The target was a DUF4286 family protein from an Alphaproteobacteria bacterium.

Target sequence: MIYTVEVRRIGGNLPSLMSQMRTWLDHSRFEPDAFRYSVGSPATTFRLDFKVEEEAVAFAKSFGGRILGSFDHARPAARASAAG

Starting antibody Fv, numbered sequentially along each chain: VH: DVQLQESGPSLVKPSQTLSLTCSVTGDSITNIFWSWIRKFPGNRLEYMGYVFDADLTHYNPSLKSRISITRDTSKNQYYLDLNSVTTEDTATYYCANGGGDYWGQGTLVTVSA VL: DIVLTQSPATLSVTPGNSVSLSCRASQSVRERLHWYQQKSHESPRLLIKFASQSDSGIPSRFSGSGSGTDFTLSINSVETEDFGMYFCQQTLSPSRTFGGGTKLEIK

Backbone model:
């Protein structure tokens, strides 16, 4: 089962936000299966894949994201990075 | 700098509830996993569980019916309650963040009649 | 439930010699295995995270290796301040289980 969390941000400092996300993951001892982002208009979209639901929920709560795979539990395909 | 300090009784009688507080300074406790760990006589560590928020907790299966870990963000504190203690619960209790980067000093709790 | 078995239980060493401490998991924990040191009268200290990544400020004589079920903490040229307990911990599951520990003591 893969739980994909999407975080969208309008504006802000992209390197700083990515550093905050990676620091949070490190201090929680989480290691996502994928970390991708896509720069778009009006927002940059981050997508992280987790095998453990609790990790996905905590990340979503911490960064104001949502879990995309909650209704699509059977083996969702990995998302392609637009900027990665 | 993040600092953690355990507080609570050092002596608890069998069958009572052991209640401890972890006070956190230097950062907000929101959006972080917070753990309780204990060290028994004989130097064995046991991960007791964590709290992230009211809807996201985990407890060691060996303790699940006896343990509760909660938090109060307005006080920047989180708590351990361990029910129905026996002498086998005598240990040094530590609070720590979920990753074990920051630990309290530990507090020895003795369960004795 | 993931069980971590550390060996040996006690390891006696003369300062200056090198040692290896073993941690074996009952099932794969991938690379989500971390090492802690605990000296007498101190709280645990994170040494190695994610099997092989040294935490900030940890002396270079400490290193970790392994993945899956078989992990090693190596200490090159043990110093007198290194004596104490060493624990592995897995974080693949929410139970975040510790191993039973290895006591490193002076020979």

Every structure and outcome here is a computed prediction, not a laboratory measurement.

The first mutant combined light-chain Arg30→Asp and Lys49→Tyr. Arg30 had formed a salt bridge with target Asp33 while lying near the like-charged Lys51. Lys49, a framework residue, had rested against target Asp26 and Arg29, pairing its charge with Asp26. What these substitutions did, basically, was reduce predicted binding sharply. No reliable pose emerged. Each removed a positive partner for a target aspartate, so either could have been responsible.

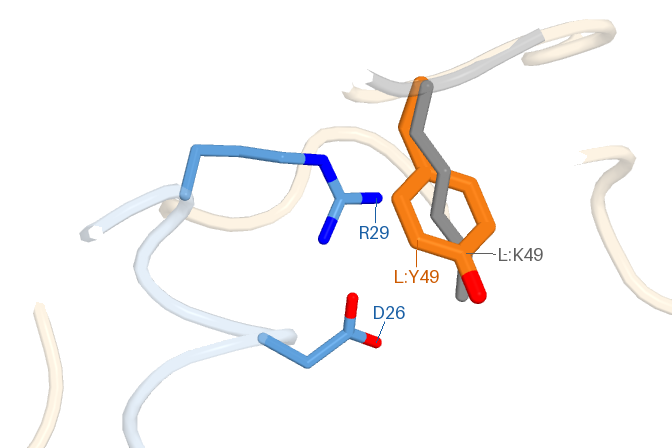
Light-chain Lys49→Tyr is overlaid on the earlier pose near target Asp26 and Arg29, with the old side chain gray, the new one orange and target residues blue. Here and below, any dashes link polar atoms that lie close in one sampled model; the description keeps to bonds found in a majority of the models.

Next came heavy-chain Asn97→Ser with light-chain Arg32→His. Asn97, in CDR-H3, had only grazed target His27, whereas Arg32, in CDR-L1, had hydrogen-bonded to the backbone of target Arg29 and formed a salt bridge with Glu55. The predicted change in binding was a large decrease, and the antibody could not be placed with confidence. Histidine, shorter and mostly neutral, would probably struggle to replace arginine, though the serine may also have mattered.

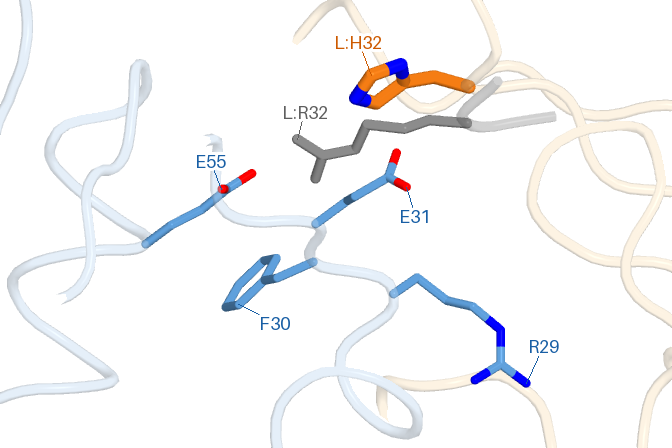
Light-chain Arg32→His is overlaid on the earlier pose among target Arg29, Phe30, Glu31 and Glu55.

Light-chain Glu31→Arg altered a CDR-L1 residue that had sat close to another negative charge, the target's own Glu31. Owing to this substitution, the modelled complex strengthened, and the mutant became the current lead. The new arginine formed a salt bridge with target Glu31, and light-chain Arg32 now leaned on that glutamate too. Turning repulsion into attraction was the likely benefit.

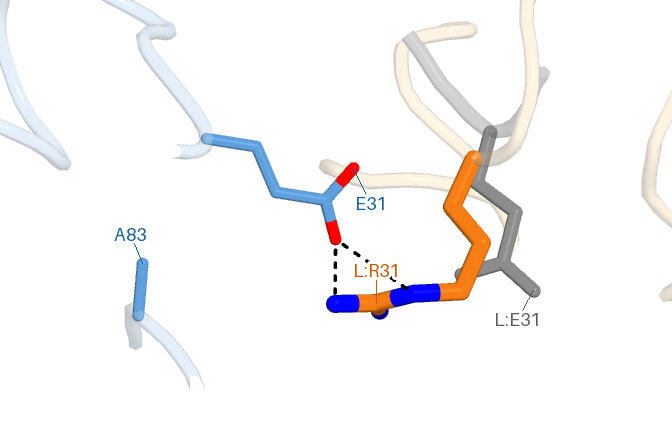
Light-chain Glu31→Arg is shown with target Glu31 and Ala83.

Heavy-chain Leu56→Ala shortened a CDR-H2 side chain that had lain across Glu54, Val57 and Ala58 on a target helix. The outcome was a large loss of predicted binding. Alanine reached only Glu54. Heavy-chain Asp55 gained a salt bridge with target Lys61, and light-chain Pro94 met target Val52, but these apparently could not replace leucine's nonpolar cover of the helix.

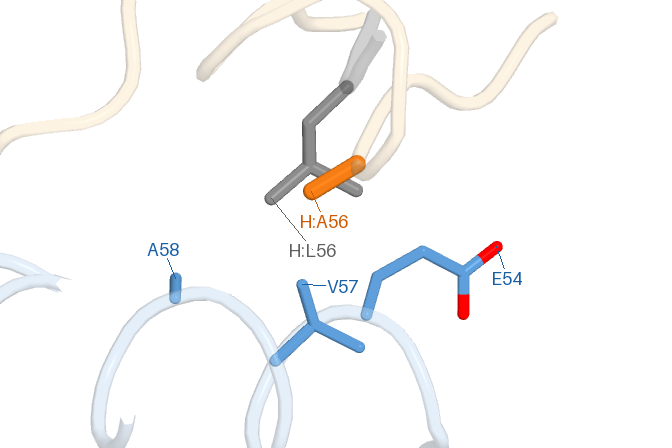
Heavy-chain Leu56→Ala is shown with target Glu54, Val57 and Ala58.

Heavy-chain Gly99→Asn was then paired with light-chain Arg32→Ala. Gly99 had used its backbone to hydrogen-bond with target Arg29 and the backbone of His27. Arg32 had engaged target Glu31, Glu55 and the Arg29 backbone. Against the target, this mutant was predicted to perform far worse than the current lead, and it had no dependable pose. Asparagine may have crowded a close backbone approach, while alanine could offer neither arginine's charge nor its reach. The two effects could not be separated.

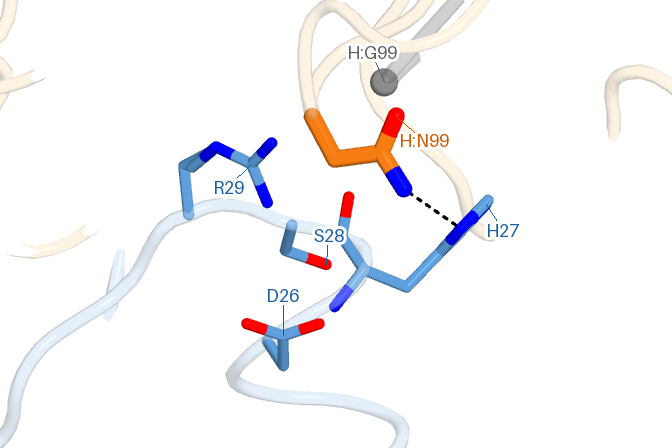
Heavy-chain Gly99→Asn is shown with target Asp26, His27, Ser28 and Arg29.

Heavy-chain Phe52→Tyr and Asp53→Glu were conservative substitutions in CDR-H2. Phe52 had pressed against target Ala58 and Lys61, and Asp53 had formed a salt bridge with that lysine. Together they cut predicted binding steeply. Tyrosine kept Ala58 and hydrogen-bonded to target Ser62 but let go of Lys61, which the glutamate merely brushed. Heavy-chain Asn31 also lost contact with Ser62. The fit around Lys61 seemed to depend on exact shape, since keeping a ring and a negative charge was not enough.

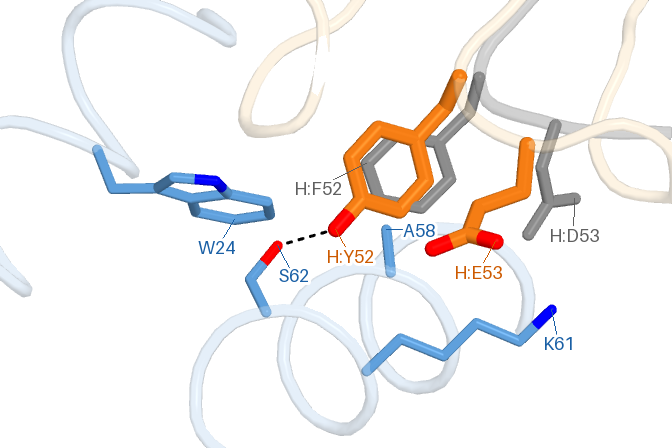
Heavy-chain Phe52→Tyr and Asp53→Glu are shown with target Trp24, Ala58, Lys61 and Ser62.

Light-chain Phe50→Asn replaced a CDR-L2 ring that had nestled against target Asp26, Arg29 and Phe30. Predicted binding showed a large decrease. Asparagine kept only a faint contact with Asp26. A small polar group presumably could not supply the broad, flat surface that suits both an arginine and another aromatic ring.

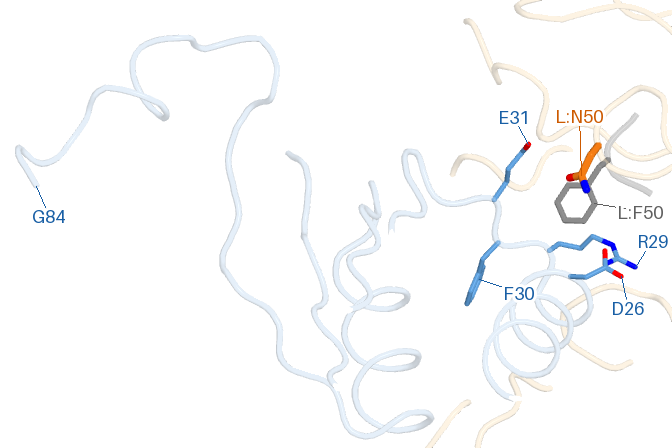
Light-chain Phe50→Asn is shown with target Asp26, Arg29, Phe30, Glu31 and Gly84.

Light-chain Arg32→Lys kept the charge of the residue that had touched target Glu31, paired with Glu55 and bonded to the Arg29 backbone. With this substitution, the modelled complex weakened. Lysine held on to both glutamates but lost the backbone hydrogen bond. Charge probably did only part of the job here, with arginine's longer, forked end offering more ways to bond.

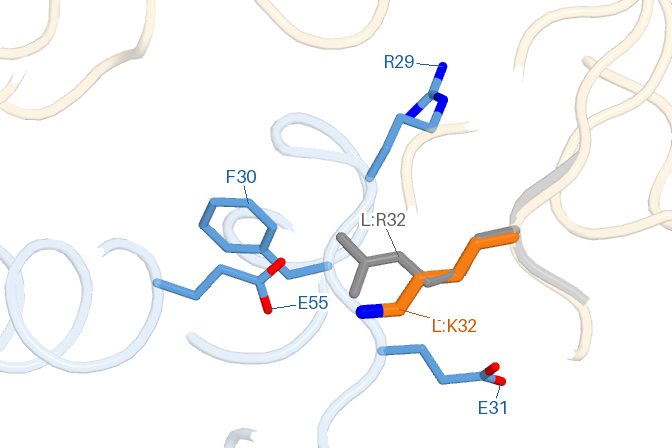
Light-chain Arg32→Lys is shown with target Arg29, Phe30, Glu31 and Glu55.

Light-chain Arg30→Asn and Arg31→Asn neutralized neighbouring CDR-L1 positions. Arg30 had paired with target Asp33 beside Lys51, and Arg31 with target Glu31. The outcome was no real change in predicted binding, and the current lead was retained. Asn30 skimmed Lys51, and Asn31 hydrogen-bonded to target Glu31. Light-chain Arg32 slipped off that glutamate, while heavy-chain Asn97 gained a hydrogen bond to the target His27 backbone. The lost salt bridges thus looked dispensable, suggesting that the earlier gain at position 31 came largely from removing repulsion.

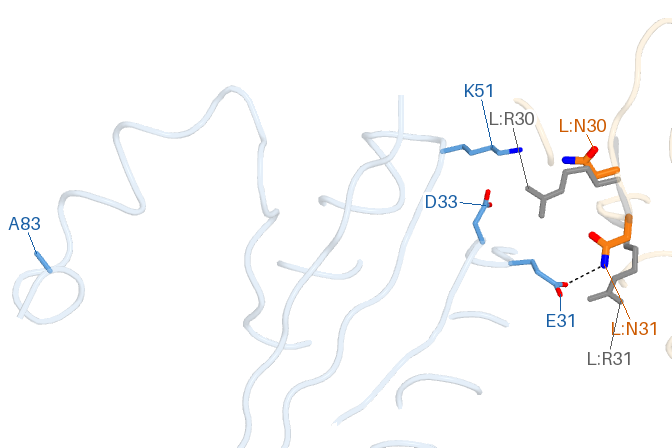
Light-chain Arg30→Asn and Arg31→Asn are shown with target Glu31, Asp33, Lys51 and Ala83.

Heavy-chain Phe33→Tyr came with light-chain Arg30→Gln. Phe33, in CDR-H1, had sat against target Trp24, Phe30 and Ala58, while Arg30 still lay near target Asp33 and Lys51. This mutant was predicted to perform better than the current lead and replaced it, carrying light-chain Arg31 forward. Tyr33 gave up Trp24, kept Phe30 and Ala58, and hydrogen-bonded to target Glu54. Gln30 lightly touched Lys51 without a charge conflict. Heavy-chain Tyr50 also bonded to Glu54, and heavy-chain Asp55 paired with target Lys61.

Light-chain Arg32 lost its packing on target Glu31 and its bond to the Arg29 backbone, so that bond was not indispensable. The richer polar network on the helix may have outweighed these losses, but neither substitution could be credited alone.

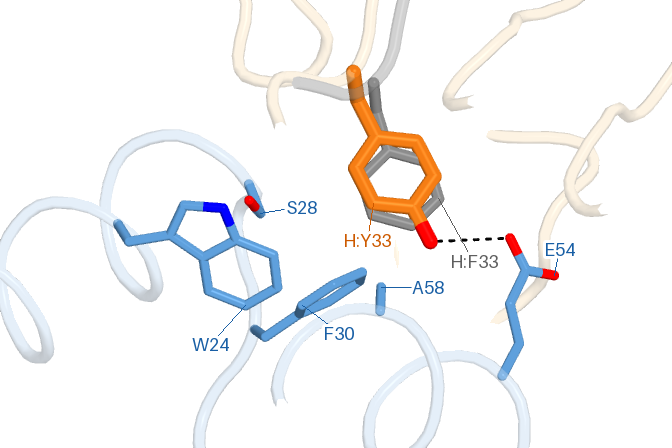
Heavy-chain Phe33→Tyr is shown with target Trp24, Ser28, Phe30, Glu54 and Ala58.

Heavy-chain Phe52→Gly removed the ring resting on target Ala58 and Lys61. What this did, basically, was reduce predicted binding greatly, leaving no trustworthy pose. Glycine probably left a gap over the helix and may have loosened CDR-H2 as well.

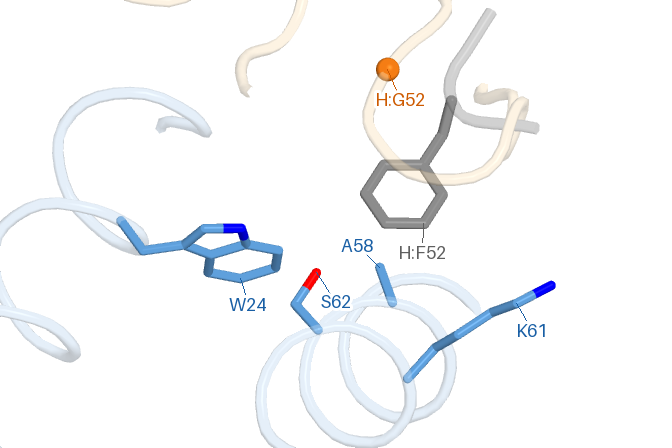
Heavy-chain Phe52→Gly is shown with target Trp24, Ala58, Lys61 and Ser62.

Another mutant joined heavy-chain Tyr33→Phe with Asp55→Asn. Tyr33 had contacted target Phe30 and Ala58 and bonded to Glu54, and Asp55 had paired with target Lys61. The predicted change in binding was a decrease. Phenylalanine regained Trp24 but had no hydroxyl for Glu54, and Asn55 made no lasting target contact. This supported a role for polar contacts on the helix without showing which mattered more.

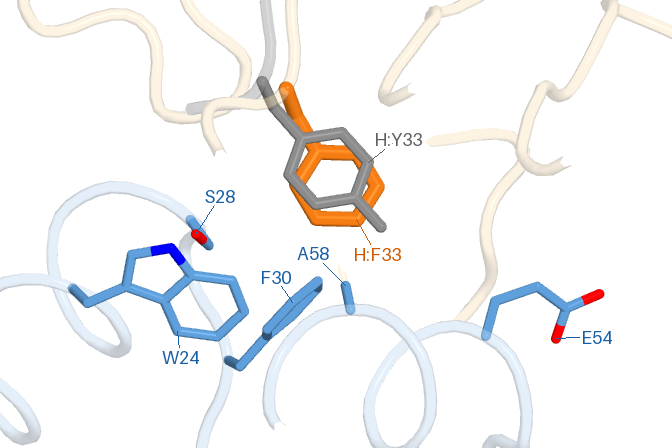
Heavy-chain Tyr33→Phe is shown with target Trp24, Ser28, Phe30, Glu54 and Ala58.

Heavy-chain Asn97→Ile changed a residue that, in the current lead, hydrogen-bonded to the backbone of target His27. Owing to this substitution, the modelled complex weakened severely and lacked a credible pose. Isoleucine's branched, nonpolar side chain could not make that bond and may have distorted CDR-H3. This also made the earlier serine here harder to dismiss as harmless.

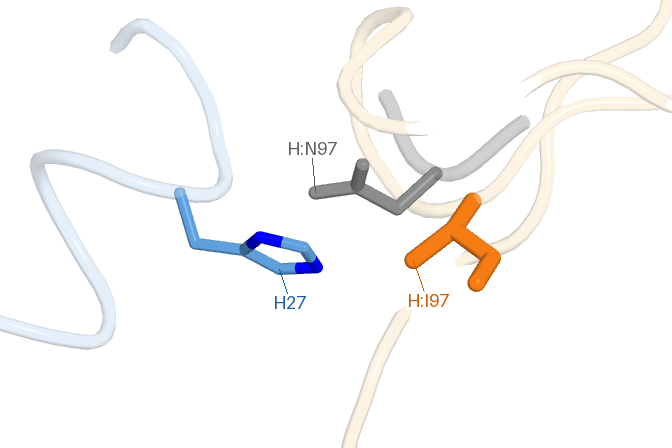
Heavy-chain Asn97→Ile is shown with target His27.

Heavy-chain Tyr33→Leu was combined with Gly99→Glu. Tyr33 had bridged target Phe30, Ala58 and Glu54, while the Gly99 backbone had held target His27 and Arg29. The outcome was a large loss of predicted binding, with the antibody's position left uncertain. Leucine lacked both ring and hydroxyl, and glutamate added bulk and negative charge near target Asp26. Either could have disrupted the fit.

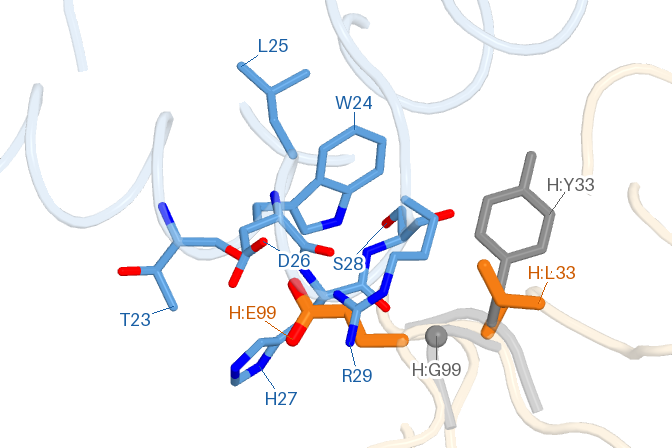
Heavy-chain Tyr33→Leu and Gly99→Glu are overlaid on the earlier pose beside target residues Thr23 through Arg29.

Heavy-chain Gly98→Glu enlarged a CDR-H3 residue that had made only glancing contact with target His27. This mutant was predicted to perform far worse than the current lead, and no convincing pose was found. So faint a contact did not explain the result, but the loop may have needed glycine's small size or backbone freedom.

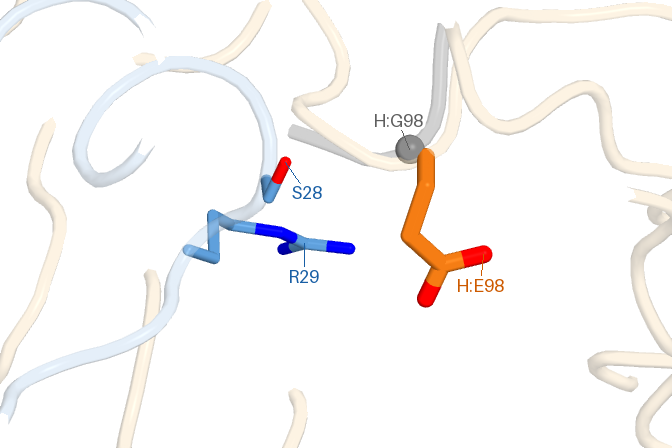
Heavy-chain Gly98→Glu is shown with target Ser28 and Arg29.

The best design overall carried heavy-chain Phe33→Tyr with light-chain Arg30→Gln and Glu31→Arg. It was predicted to bind better than the starting antibody, with a confidently modelled interface, although light-chain Arg31 no longer showed a steady salt bridge.

Final sequence: VH: DVQLQESGPSLVKPSQTLSLTCSVTGDSITNIYWSWIRKFPGNRLEYMGYVFDADLTHYNPSLKSRISITRDTSKNQYYLDLNSVTTEDTATYYCANGGGDYWGQGTLVTVSA VL: DIVLTQSPATLSVTPGNSVSLSCRASQSVQRRLHWYQQKSHESPRLLIKFASQSDSGIPSRFSGSGSGTDFTLSINSVETEDFGMYFCQQTLSPSRTFGGGTKLEIK

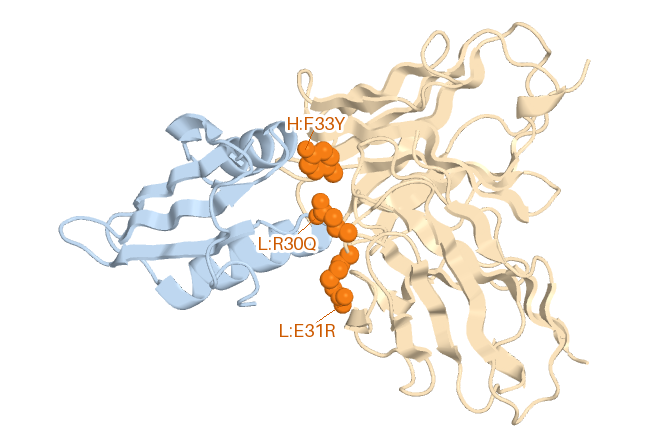
The final complex is shown with the target pale blue, the binder pale orange and side chains that differ from the start as orange spheres.

The predictions favored a binder that gripped two parts of this target. Along the helix from target Glu54 to Ser62, they favored nonpolar bulk from heavy-chain Phe52 and Leu56 over Val57, Ala58 and Lys61. Around that packing, the best design offered heavy-chain Tyr33 and Tyr50 hydroxyls to Glu54, heavy-chain Asp53 and Asp55 to Lys61, and light-chain Arg32 to Glu55, where arginine was preferred over lysine.

Along target Asp26 to Glu31, they favored a compact CDR-H3, with heavy-chain Asn97, Gly98 and Gly99 allowing close backbone hydrogen bonding, and an aromatic light-chain Phe50 against Arg29 and Phe30. Heavy-chain Asp101 paired with target Arg29 and light-chain Lys49 with target Asp26, though neither was tested alone. Light-chain positions 30 and 31 tolerated neutral polar side chains.

The predictions argued against placing an acid opposite target Glu31, shrinking the nonpolar side chains at either patch, adding bulk to the CDR-H3 glycines, or assuming that a conservative substitution would preserve the fit.